Reshaping a nanobody against a Bacteroidota GIY-YIG nuclease

The starting design was a 118-residue nanobody (VHH) that sat with its CDR2 and CDR3 against a GIY-YIG nuclease family protein from Bacteroidota, possibly a single domain of it. All structures and binding effects here came from computation rather than measurement.

Target sequence: MPCFTYILFSTRLNLFYVGVTNNIEKRLIEHNKFASCFTSTGVPWTLLWSTSKTDRKSAERLESRLKNLTRKRKIEFMIKYKDGISQELSIKILNQLM

Starting nanobody: QVQLQESGGGLVQAGGSLRLSCAASGTILSSYHSGWYRQAPGKEREFVATIFPRDITNYADSVKGRFTISRDNAKNTVYLQMNSLKPEDTAVYYCAVGGDIINDWKYWGQGTQVTVSS

Numbering runs sequentially along each chain and follows no antibody scheme. The binder's CDR3 lay along the target strand spanning N14 to V18, where D100 and I102 made backbone hydrogen bonds to the target's F16. The binder's T50, F52, I102 and W105 gathered around the target's helical F38, while CDR2 also reached the loop bearing R12 and L13. Each variant was compared with its parent, the best design up to that point.

The first variant combined I101R and D104F in CDR3. I101 had rested against the target's F16, Y17, V18, K67 and K74, and D104 against K67. The predicted verdict was a severely impaired binder. No reliable pose emerged, so there were no new contacts to read. An arginine beside two target lysines may have been repelled, and removing the aspartate would have made the charge balance worse.

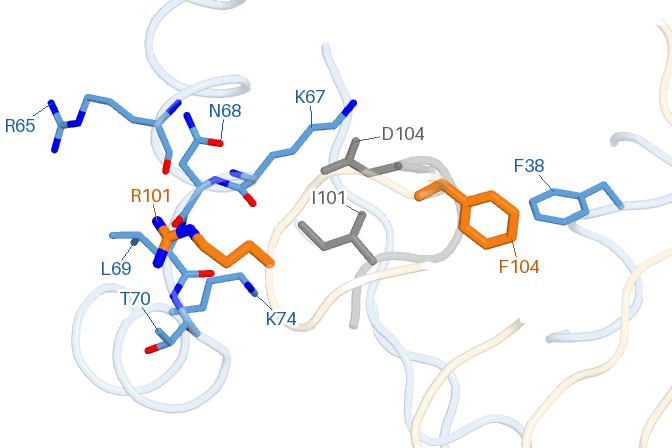
I101R and D104F, laid onto the parent's pose near target K67 and K74, with old side chains gray, new ones orange and target residues blue. In every panel, a dashed line is a polar contact in that particular model; the text goes by what most predictions agree on, which may be fewer bonds.

Next came Y59F, I101R and N103I. Y59 in CDR2 had no lasting target contact, I101 sat as before, and N103 touched the target's Y17 and hydrogen bonded to the V18 backbone. The model suggested that this set greatly hindered recognition, and it could not place the binder with confidence. The recurrence of I101R made it a suspect, although isoleucine at 103 also could not supply a side-chain hydrogen bond.

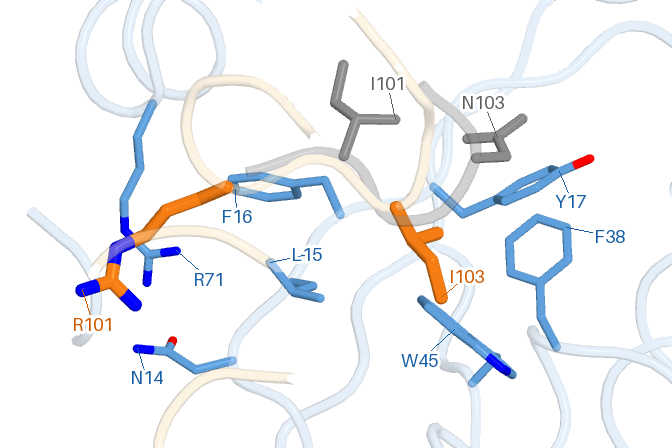
N103I and I101R, with target L15, F16, Y17 and F38.

G99A and I102V were tried together in CDR3. G99 had only grazed the target's L15, whereas I102 fitted among Y17, F38 and W45. Much of the predicted affinity was lost, and the pose became uncertain. Valine may have underfilled that aromatic pocket, or alanine may have restricted a loop that needed glycine's flexibility.

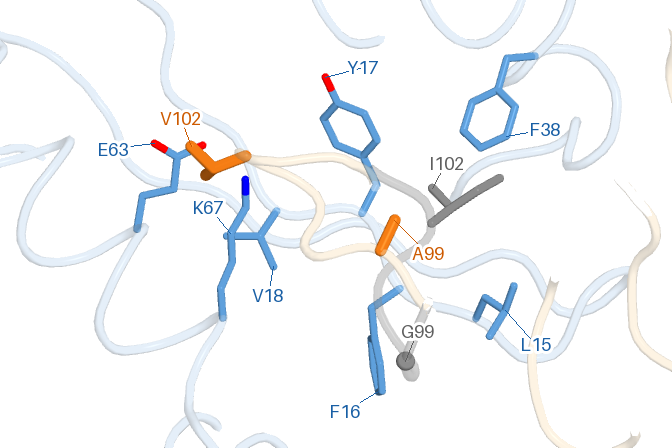
I102V and G99A, overlaid on the parent's pose near target L15, Y17 and F38.

Another variant carried T50I, I102T and N103Y. T50 in CDR2 had touched the target's F38, I102 filled the aromatic pocket, and N103 met Y17 and V18. It was likely to bind far less avidly than the parent, and no dependable complex was found. A smaller, polar threonine seemed poorly suited to the pocket, but either enlarged side chain could also have caused crowding.

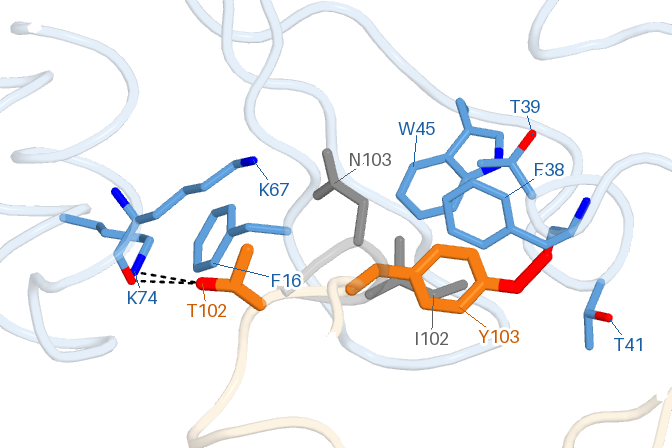
N103Y and I102T, with target F16, F38, T39 and W45.

H33Y changed a single CDR1 residue that had only brushed the target's L15 and F38. Following this substitution, modelled binding was enhanced. Y33 made firm contact with both, probably because its larger ring covered the hydrophobic patch better. CDR3 shifted too: N103 gave up Y17 and its V18 hydrogen bond for contact with F38, and I101 also left Y17. This variant became the parent.

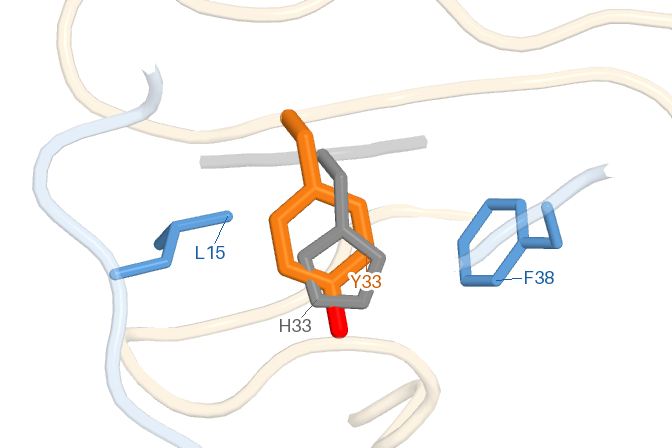
H33Y, with target L15 and F38.

R54E, G99N and N103H followed. R54 in CDR2 had hydrogen bonded to the backbone of the target's T11 and R12, G99 skimmed L15, and N103 lay against F38. The computed hold on the target was much looser, with no trustworthy pose. Glutamate cannot donate side-chain hydrogen bonds to backbone carbonyls as arginine can, though the CDR3 changes may have mattered as much.

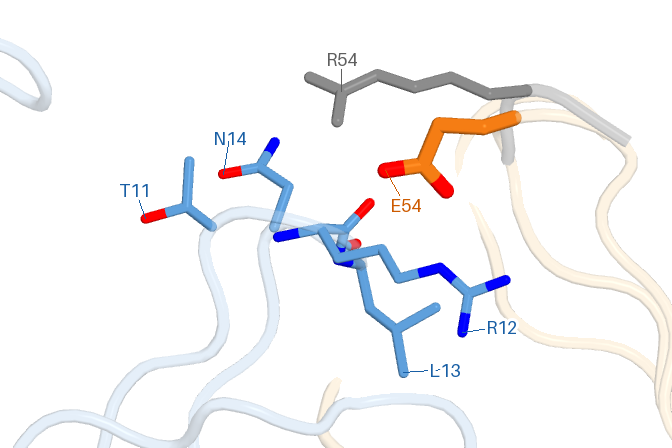
R54E, superimposed on the parent's pose beside target T11 to N14.

Y33K replaced the tyrosine lying against the target's L15 and F38. The prediction was a badly impaired binder, without a settled binding mode. As a lone substitution it was informative: the likely problem was exchanging a ring for a flexible, charged chain on a nonpolar patch.

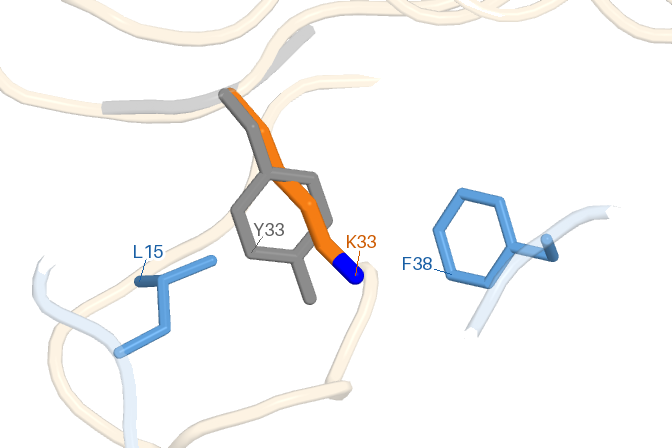
Y33K, laid onto the parent's pose by target L15 and F38.

R54T was paired with D100E. R54 had bonded to the target's T11 and R12 backbone, while D100 touched F16 and R71 and formed a salt bridge with K74. The model suggested that the pair hindered recognition. T54 hardly reached R12. E100 kept the backbone bond to F16 but lost its other contact there, and its salt bridge moved to R71. Either the lost loop bonds or the displaced carboxylate could have been responsible.

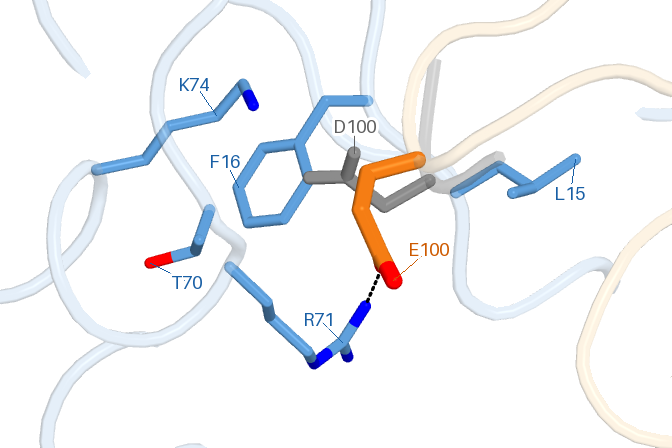
D100E, with target F16, R71 and K74.

D100W alone then replaced that aspartate between the target's F16, R71 and K74. Predicted affinity fell sharply. W100 retained the F16 backbone bond and touched R71, but the salt bridge and the packing against F16 disappeared, and the binder's F52 came away from F38. Together with D100E, this suggested that the position suited a short acid able to pair with K74.

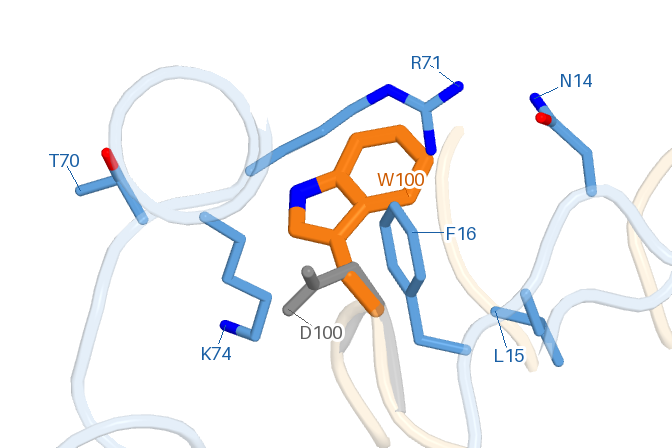
D100W, with target L15, F16, R71 and K74.

N58Y, I101V and N103D came as a set. N58 in CDR2 had hydrogen bonded to the target's T41 and the C37 backbone, I101 touched F16, V18, K67 and K74, and N103 touched F38. The variant was expected to bind more avidly than the parent. Y58 traded the hydrogen bonds for packing across C37, F38 and T41, V101 kept its predecessor's contacts and added Y17, and D103 stayed on F38. The binder's D104 also regained contact with K67, and its K106 bonded to N68. Broader aromatic coverage and extra negative charge near a basic surface were both plausible contributors, but none of the three was isolated. All were carried forward.

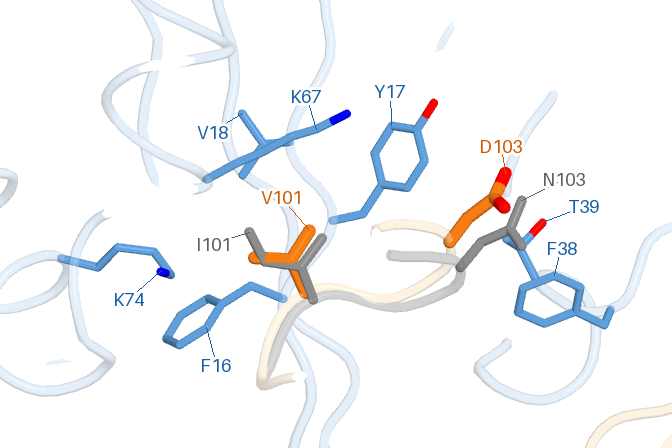
I101V and N103D, with target F16, Y17, V18, F38 and K67.

F52V and D103I were tried on this new parent. F52 in CDR2 had spanned the target's L13, L15, F38 and T41, and D103 adjoined F38. Modelled binding was greatly reduced, and the binder's placement was unreliable. Valine probably could not bridge the surface that the ring had covered, although the lost negative charge may have contributed.

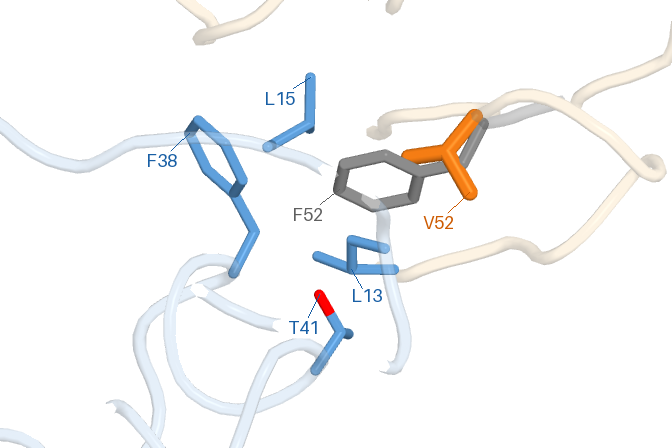
F52V, overlaid on the parent's pose among target L13, L15, F38 and T41.

T50V, I56G and D104T changed residues that had, respectively, grazed the target's F38, leaned on L13 and met K67. The predicted hold was far looser. V50 made fuller contact with F38 and D100 gained a bond to the R71 backbone, but G56 lost touch with the target, T104 scarcely reached K67, and K106 lost its bonds to K67 and N68. Losses at both edges of the interface apparently outweighed the gains.

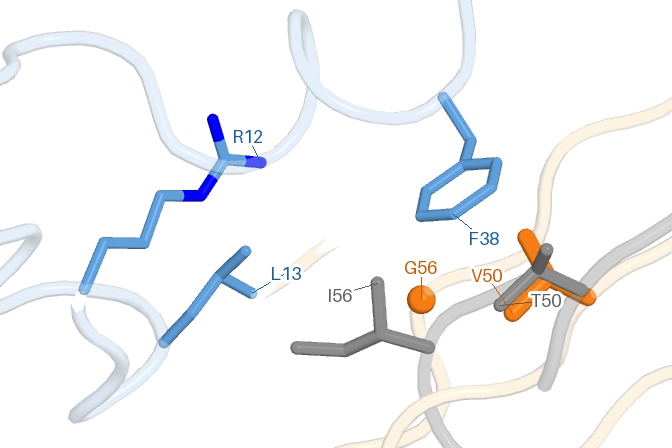
I56G and T50V, with target R12, L13 and F38.

Y33I, I102K and D104L were combined next. Y33 had touched the target's L15, I102 nestled among L15, Y17, F38, T39 and W45, and D104 lay by K67. The computed verdict was a heavily impaired binder with no credible pose. Burying a lysine in the hydrophobic pocket was a likely cost, alongside the loss of a ring and an acid.

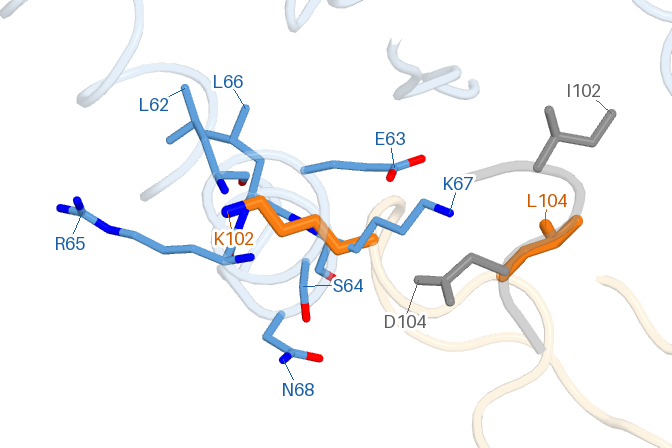
I102K and D104L, laid onto the parent's pose near target L62 to N68.

S34A in CDR1 and P53I in CDR2 altered two residues with no persistent target contact. The model suggested that they enhanced recognition. A34 still made no contact, but I53 reached the target's L13 and N14, while V101 slipped off Y17. The added nonpolar contact was the visible explanation, though A34 could have helped indirectly. Both entered the parent.

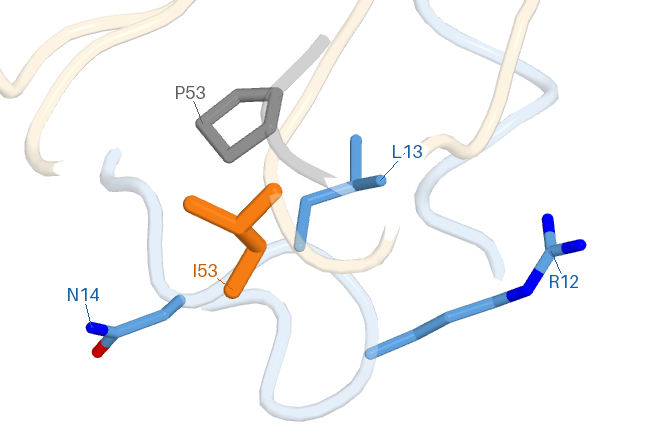
P53I, with target R12, L13 and N14.

F52T, R54K and V101A made up another variant. F52 had covered the target's L13, L15, F38 and T41, R54 bonded to the R12 backbone, and V101 touched F16, V18 and K67. A great deal of predicted affinity was lost, leaving no convincing pose. Shrinking two hydrophobic side chains probably left gaps, and lysine may not have reproduced arginine's bonding.

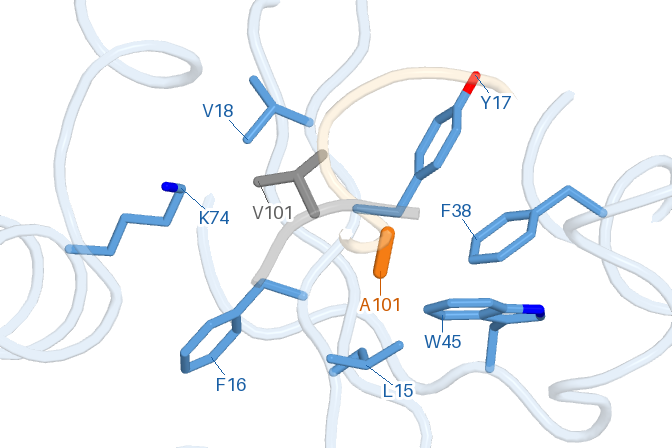
V101A, with target F16, Y17, V18 and K74.

F52V was also paired with I102L, changing two residues that both touched the target's L15 and F38. This variant was likely to bind much less avidly than the parent, and its pose was unresolved. Leucine matches isoleucine in size but branches differently, so it may have fitted poorly. The missing ring at 52 could equally have explained the result.

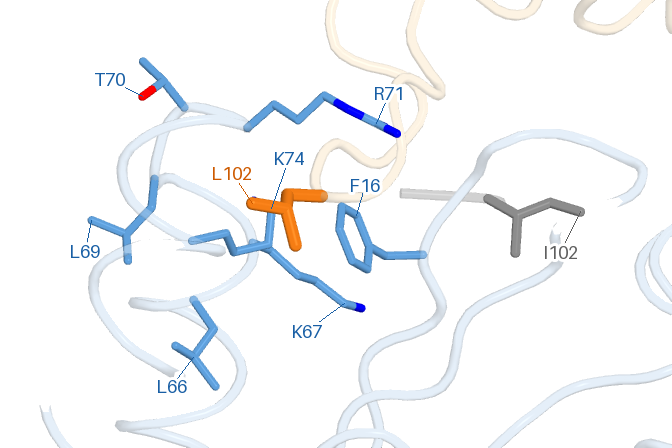
I102L, superimposed on the parent's pose near target F16, K67 and K74.

The best design overall carried H33Y, S34A, P53I, N58Y, I101V and N103D. It had a confidently modelled interface and was predicted to bind far better than the start.

Final nanobody: QVQLQESGGGLVQAGGSLRLSCAASGTILSSYYAGWYRQAPGKEREFVATIFIRDITYYADSVKGRFTISRDNAKNTVYLQMNSLKPEDTAVYYCAVGGDVIDDWKYWGQGTQVTVSS

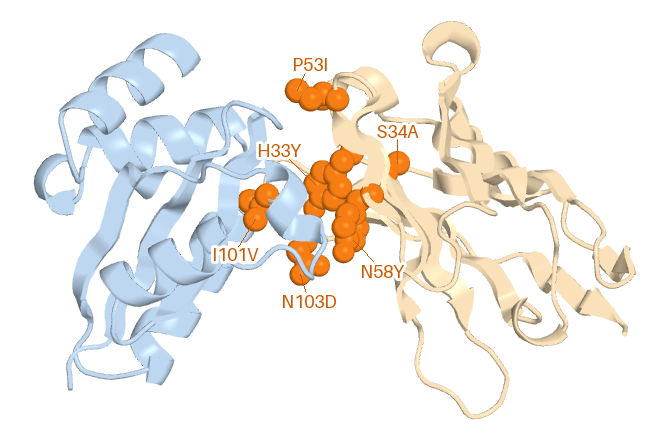
The final complex, with the target pale blue, the binder pale orange and side chains that differ from the start as orange spheres.

For this target, the predictions favored broad hydrophobic coverage of L13, L15 and F38. That came from the binder's rings at 33, 52, 58 and 105, helped by framework F47 and by isoleucines at 53 and 56. They also favored a CDR3 bonded backbone to backbone with the target's F16, with valine or isoleucine at 101 and isoleucine at 102 in the pocket formed by Y17, F38 and W45. Around the edges, the preferred designs had a short acid at 100 facing the target's K74, aspartates at 103 and 104, and arginine at 54 bonding to the R12 backbone.

The clearest things to avoid were lysine at 33 and tryptophan at 100, each tested alone. Every variant that shrank F52, replaced I102 or R54, or put arginine at 101 was also predicted to bind worse, but those substitutions always came with others, so their individual costs remained uncertain.